Scientist: The target is the HPt domain-containing protein from Pichia kudriavzevii: MSVTQETLENSKLINWTIFQEILLMDEDEEGFAFSLIETFVEQAKDTFTKIEELLGDNNGDTEDNLRQLSQLGHYLKGSAAALGLQMVQNECERIQNYGKKESVAYEDDPLVANANTPQDWLRCCSSAFQQAKIYFEESRQLLSGYFRAPL

The starting minibinder is: MKRKEKKKKLRRRIKRLIELLVTMLLLIIVLGFFTSGGTSPEEIDEKIPKVIEKFARVMEKIIERLEQ

Co-folded model of the target and the binder:
């Protein structure tokens, strides 16, 4: 129930060095950190909806869908990194790279090691996206607890 | 802490704020280009000024501290 600063410092979900910098900005404007995270959560949920549409577009241009997934992964990665949401950042980087059909850092995953067709890369993106959603939800709940307010 | 160190810290905070602002604006704007029927231009028009205003308030207060 209680989420403290120590909880955040010890969580794998949070890069405390980065996240702390954002909390310190509240010295200049009360509620800034919470408001910034609210904006990210809202935008991430909208982006997840678009990613789901691209992954479920069975009749569309698969190569173009992969390109769009890579772009969305890239911007989500950047936003997550800026807030110190490192597990979300890592999975968004996977989405970005899989949309580009890149596997160098991920060859230990059998799904990635055997990826050959555009459809294989869509499945890789889908797997990373499911994991991104899990870490996003865990991060949202953790930070909601810390701020004692719904995110 | 020396006055120069305090000002360096505040300038770094401004640079960090600019990076955060750009990141959030890009996420909002890029998603607007990908949405074909769900997100309205009115929602984007409403979100961008709100984000800019939040950052402007923090930056203004940091600039005031730099002038002290």

Colleague: The structures are models, so every effect on binding is a prediction rather than a measurement.

Scientist: The first round makes L17->V in binder helix 1 and V51->Y in helix 2. L17 touches target M25 and F32, while V51 grazes target T39. What happens?

Colleague: Predicted binding is weaker. Y51 reaches target L36 and T39, but V17 loses F32, probably because valine is too short.

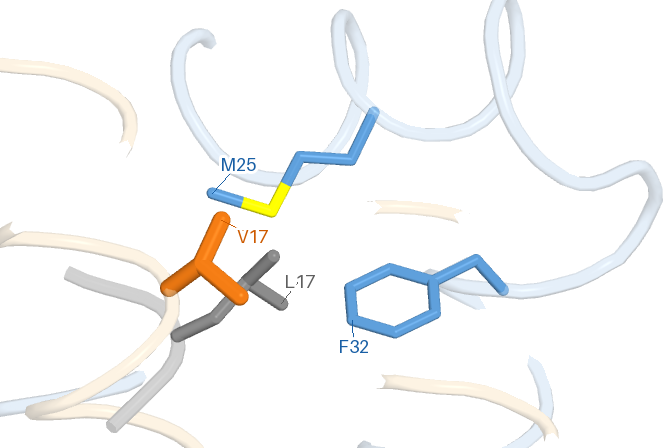
L17->V near target M25 and F32, with old side chains gray, new ones orange and target residues blue. Only one of the repeated predictions is pictured each time, with dashes for its possible hydrogen bonds; only those that persist from model to model count as bonds in the text.

Scientist: What about L17->I with F55->Y? In helix 2, F55 rests against target F32 and L36.

Colleague: That ranks far worse, with no reliable binding position. Tyrosine's hydroxyl may suit this greasy patch poorly, though isoleucine could also be responsible.

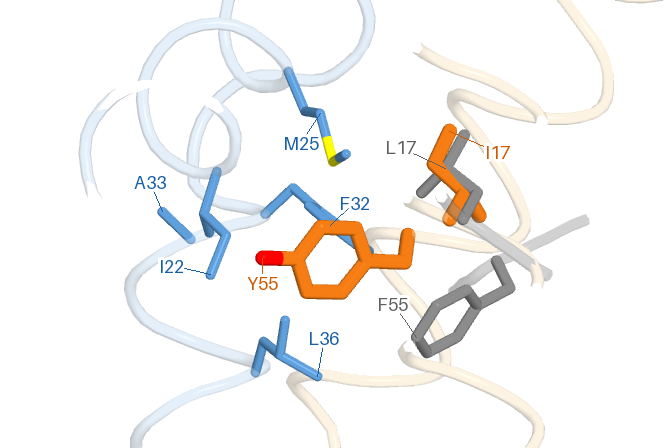
F55->Y and L17->I overlaid on the parent's pose, near target M25, F32 and L36.

Scientist: Next are F34->L and R65->K. F34, in helix 1, touches target K50, Q68, Q71 and L72; R65, in helix 2, pairs with target D28.

Colleague: This outperforms the parent in silico and replaces it. L34 keeps Q68, L72 and a backbone hydrogen bond to K50, which binder L31 now touches. K65 retains the salt bridge. The aromatic ring seems dispensable, but neither change is isolated.

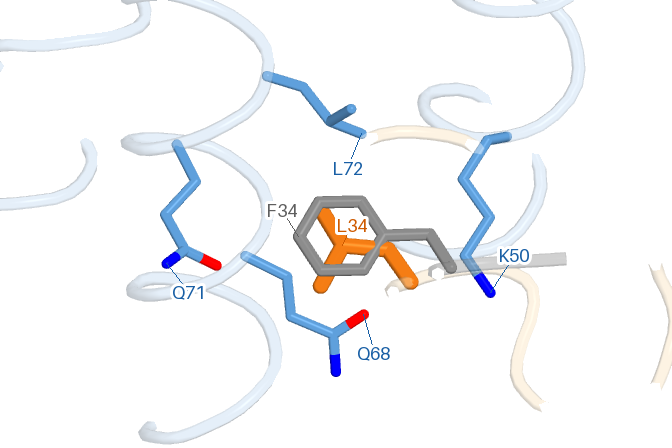
F34->L beside target K50, Q68, Q71 and L72.

Scientist: And R16->W with K54->Q? In helix 1, R16 salt-bridges target E21, touches M25 and hydrogen-bonds to A82's backbone. In helix 2, K54 hydrogen-bonds to target S35 and T39.

Colleague: Predicted binding is much weaker. Q54 keeps its hydrogen bonds, whereas W16 trades polar bonds for packing against target I22, M25 and A82. Binder L20 also loses I22 and M25, so the bulky, uncharged ring is the likelier cause.

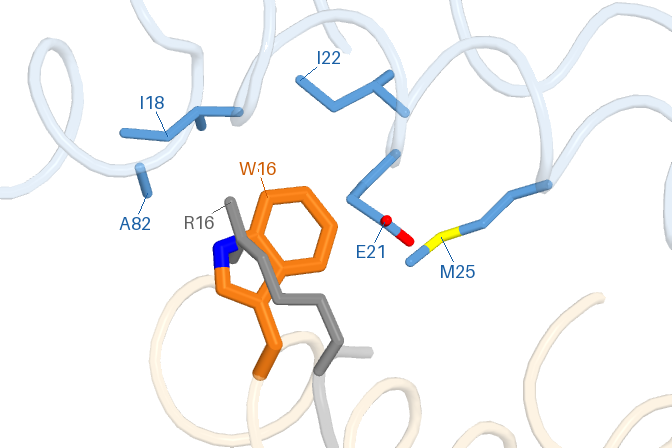
R16->W near target E21, I22, M25 and A82.

Scientist: How about K54->R with L10->M, where helix 1 just brushes target D28?

Colleague: It underperforms badly in silico. M10 makes no lasting contact, and R54 loses the hydrogen bonds to target S35 and T39. Keeping the charge may not compensate for a different shape.

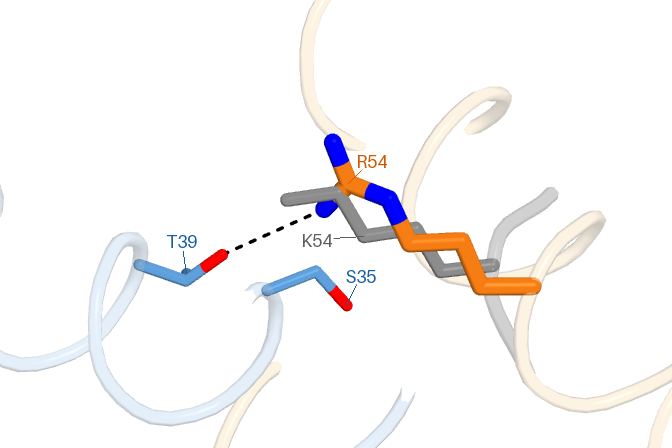
K54->R beside target S35 and T39.

Scientist: Then R16->N with K47->P? K47, in helix 2, bonds to target Q43 and D46.

Colleague: The pair ranks far worse and has no convincing placement. Both changes remove positive charges facing acidic residues, and proline may disrupt the helix.

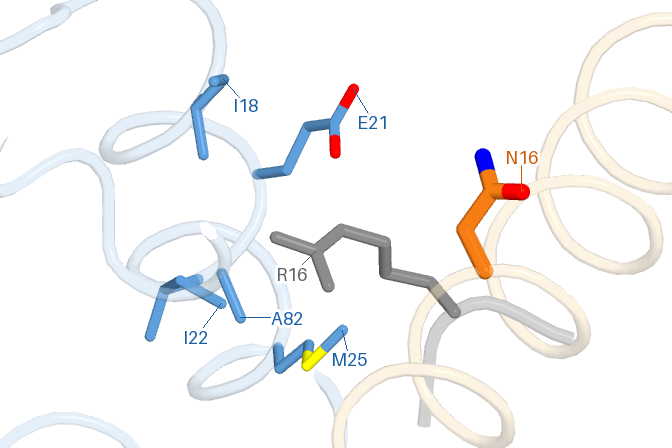
R16->N overlaid on the parent's pose, near target E21, M25 and A82.

Scientist: Now R13->K, R16->L, L34->K and K61->A. R13, in helix 1, salt-bridges target E27 and D28, and K61, in helix 2, pairs with target E29.

Colleague: These are expected to reduce affinity sharply, and the binding position is uncertain. Losing partners for E21 and E29 could matter, as could placing a charge beside target L72.

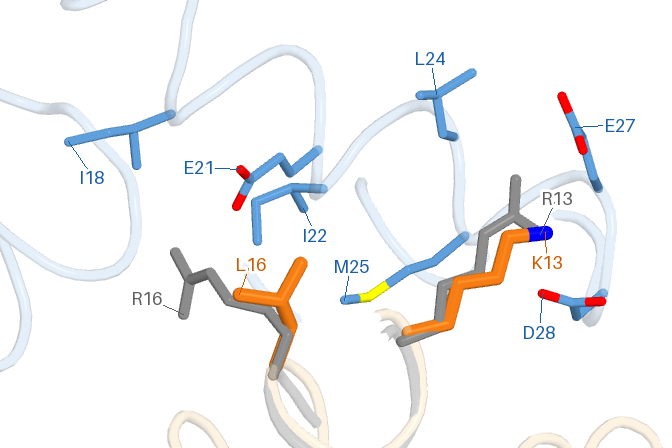
R16->L and R13->K overlaid on the parent's pose, near target E21, E27 and D28.

Scientist: What of R13->E, I28->L, L31->Y and L34->V, all in helix 1? I28 touches target Q43, and L31 lies against target D46, T47 and K50.

Colleague: They rank far worse, without a dependable pose. E13 plausibly repels target E27 and D28, though the other changes may contribute.

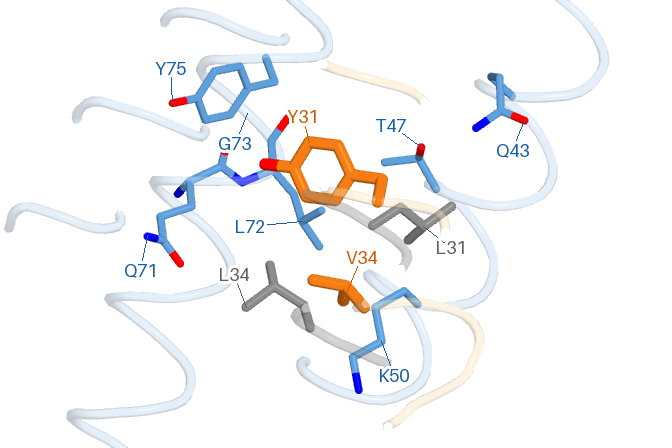
L31->Y and L34->V overlaid on the parent's pose, near target T47, K50 and L72.

Scientist: Take L17->I, L20->V, V58->M and E67->K. L20, in helix 1, nestles among target I22, M25, L36 and A82. In helix 2, V58 touches target D28, E29 and F32, while E67 has no stable partner.

Colleague: Predicted binding is weaker. M58 adds target M25 and K67 stays unengaged, but I17 loses F32 and V20 keeps only L36. Side chains branching near the backbone seem to lack leucine's reach here.

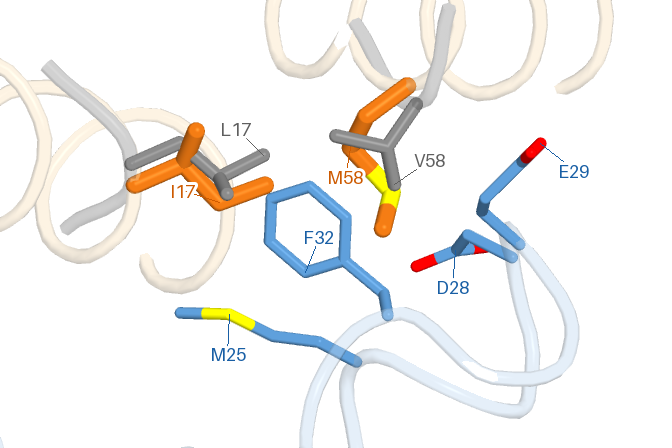
V58->M and L17->I near target M25, D28, E29 and F32.

Scientist: And R13->H with I28->T, at the contacts with target E27, D28 and Q43?

Colleague: That ranks far worse, and its placement is doubtful. Histidine is shorter and mostly neutral, so it probably cannot replace arginine's salt bridges. Threonine's share is unknown.

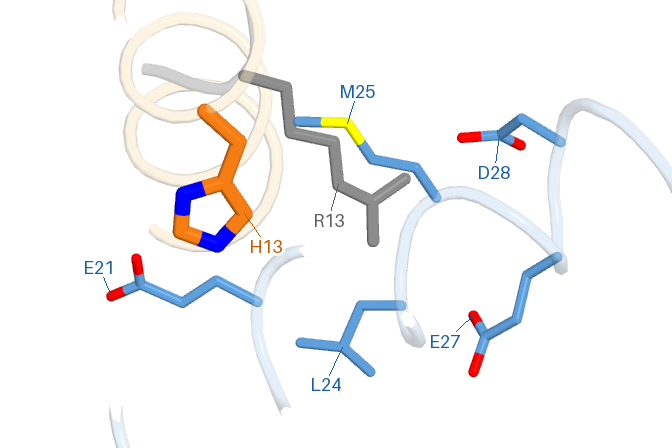
R13->H near target E27 and D28.

Scientist: What about L20->T with I62->L? I62, in helix 2, touches target D28.

Colleague: It underperforms the parent in silico. L62 keeps D28, but T20 loses target I22 and M25. Like valine, threonine probably underfills this hydrophobic site.

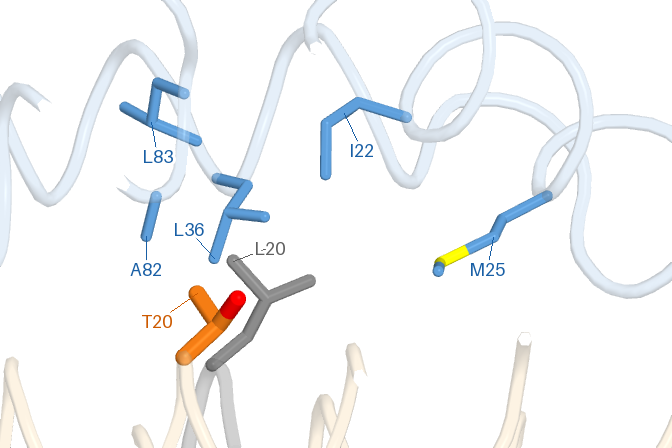
L20->T among target I22, M25, L36, A82 and L83.

Scientist: Next, V58->M with G32->A, at a helix 1 position with no regular target contact?

Colleague: Predicted binding is stronger, making this the parent. M58 again adds target M25 to its contacts, and binder K9 gains a salt bridge to target E27. A32 stays unengaged but may steady the helix, so either change could help. Methionine's earlier setback may reflect the changes accompanying it.

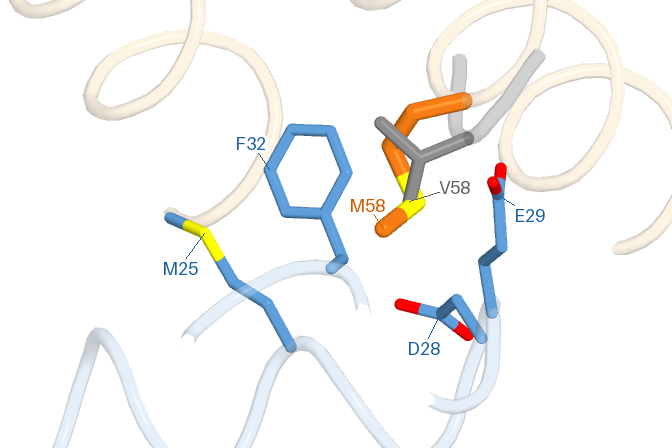
V58->M beside target M25, D28, E29 and F32.

Scientist: How do L26->E and K47->S fare? L26, in helix 1, leans on target Y75, and K47 pairs with target D46.

Colleague: They are expected to reduce affinity greatly. E26 leaves Y75, and S47 only skims target Q43. Losing both ring packing and a salt bridge probably explains it.

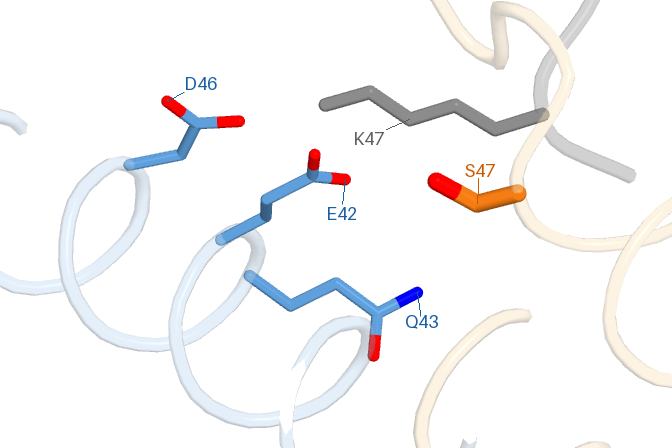
K47->S near target E42, Q43 and D46.

Scientist: And K9->H with K65->G? These lysines, in helices 1 and 2, pair with target E27 and D28, respectively.

Colleague: The variant ranks far worse, with no trustworthy pose. Both changes take positive charge away from this acidic patch, and glycine may loosen the helix.

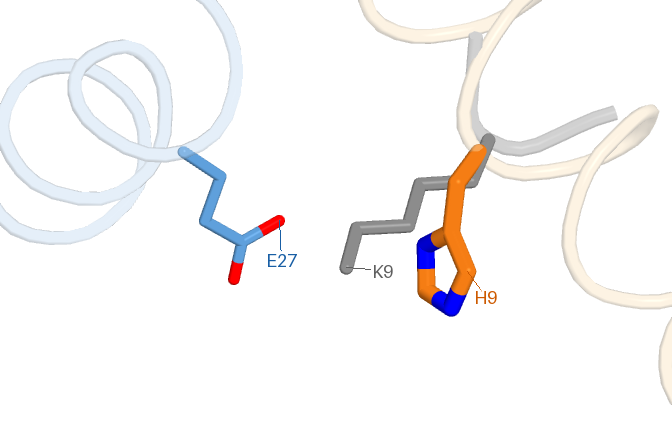
K9->H overlaid on the parent's pose, near target E27.

Scientist: What about R16->Q with L17->I, both neighbors of target M25?

Colleague: Predicted binding is far weaker. Q16 hardly reaches target E21, I17 again misses F32, and binder L20 loses I22 and M25. Arginine's length and charge both seem useful, although it is never changed alone.

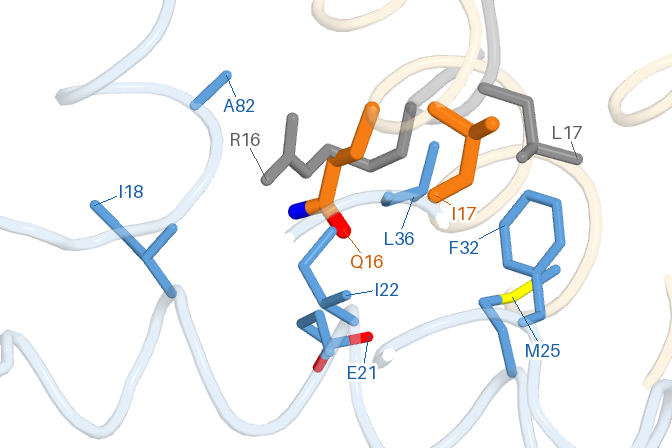
R16->Q and L17->I near target E21, M25, F32 and A82.

Scientist: Consider M24->W, F55->Y, R57->Y and M58->I. M24, in helix 1, touches target L36 and T39; R57, in helix 2, salt-bridges target E29.

Colleague: The combination underperforms severely in silico, leaving the pose unresolved. Tryptophan may crowd the interface and Y57 lacks the charge, but no single cause can be identified.

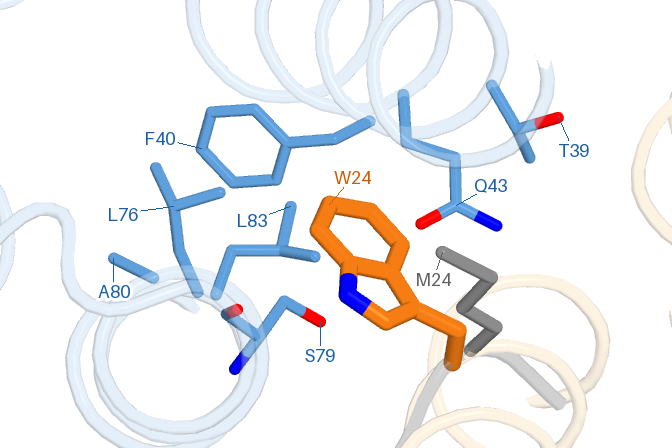
M24->W overlaid on the parent's pose, near target T39, F40, Q43 and L83.

Scientist: Now T23->A, L27->N and V30->I in helix 1, with P49->N in helix 2. On the target, T23 touches G78, L27 touches Q43, Y75 and L76, and V30 touches Y75. P49 makes no persistent contact.

Colleague: This ranks better and is kept. N27 hydrogen-bonds to target Q43, S79 and the backbones of Y75 and L76, while still lying against Y75. A23 meets target S79, I30 adds Q71, and N49 stays unengaged. Asparagine plausibly satisfies polar groups that leucine only covers, though removing proline could also help.

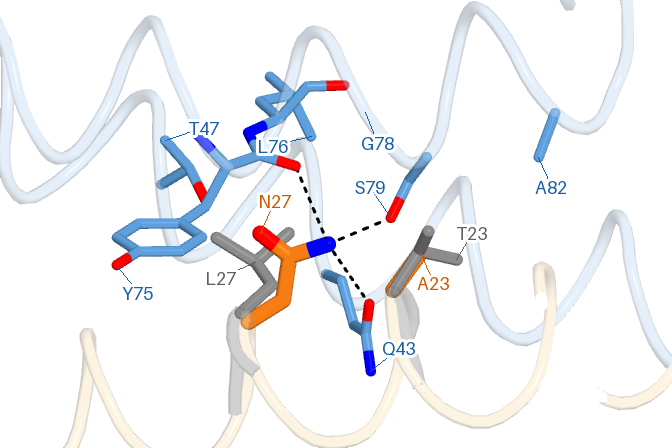
L27->N and T23->A near target Q43, Y75, L76 and S79.

Scientist: Which design is best overall?

Colleague: That one, which ranks far better than the start and has a confidently modeled interface. It carries T23->A, L27->N, V30->I, G32->A, F34->L, P49->N, V58->M and R65->K: MKRKEKKKKLRRRIKRLIELLVAMLLNIIILAFLTSGGTSPEEIDEKINKVIEKFARMMEKIIEKLEQ

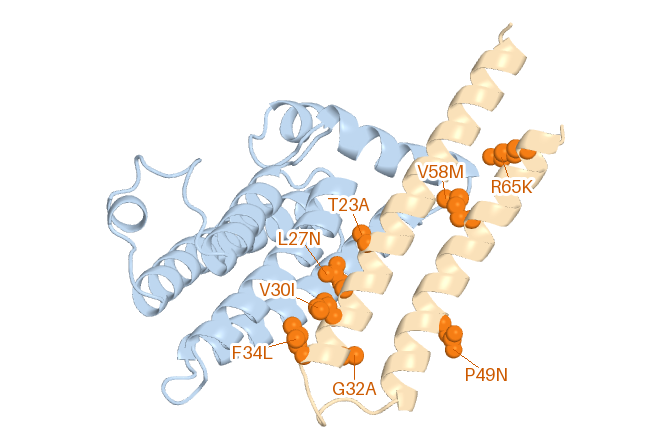
The final complex, with the target pale blue, the binder pale orange and changed side chains as orange spheres.

Scientist: What does this target want from a binder?

Colleague: The predictions favor a hydrophobic center bordered by positive charges, though every round combines changes, so individual preferences are inferences. Binder L17, L20, M24, F55 and M58 cover the patch around target M25, F32, L36 and L83. Binder K9, R13, R16, K61 and K65 meet the target's acidic E21, E27, D28 and E29, while K47 pairs with D46 and K54 hydrogen-bonds to S35.

Farther along, the models favor a small residue at binder position 23, a hydrogen-bonding amide at 27, and aliphatic side chains at 26, 30, 31 and 34, along target Y75, T47 and L72. They disfavor stripping or reversing the positive charges, replacing L17 or L20 with side chains that branch near the backbone, and putting tyrosine at 55 or tryptophan at 16 or 24.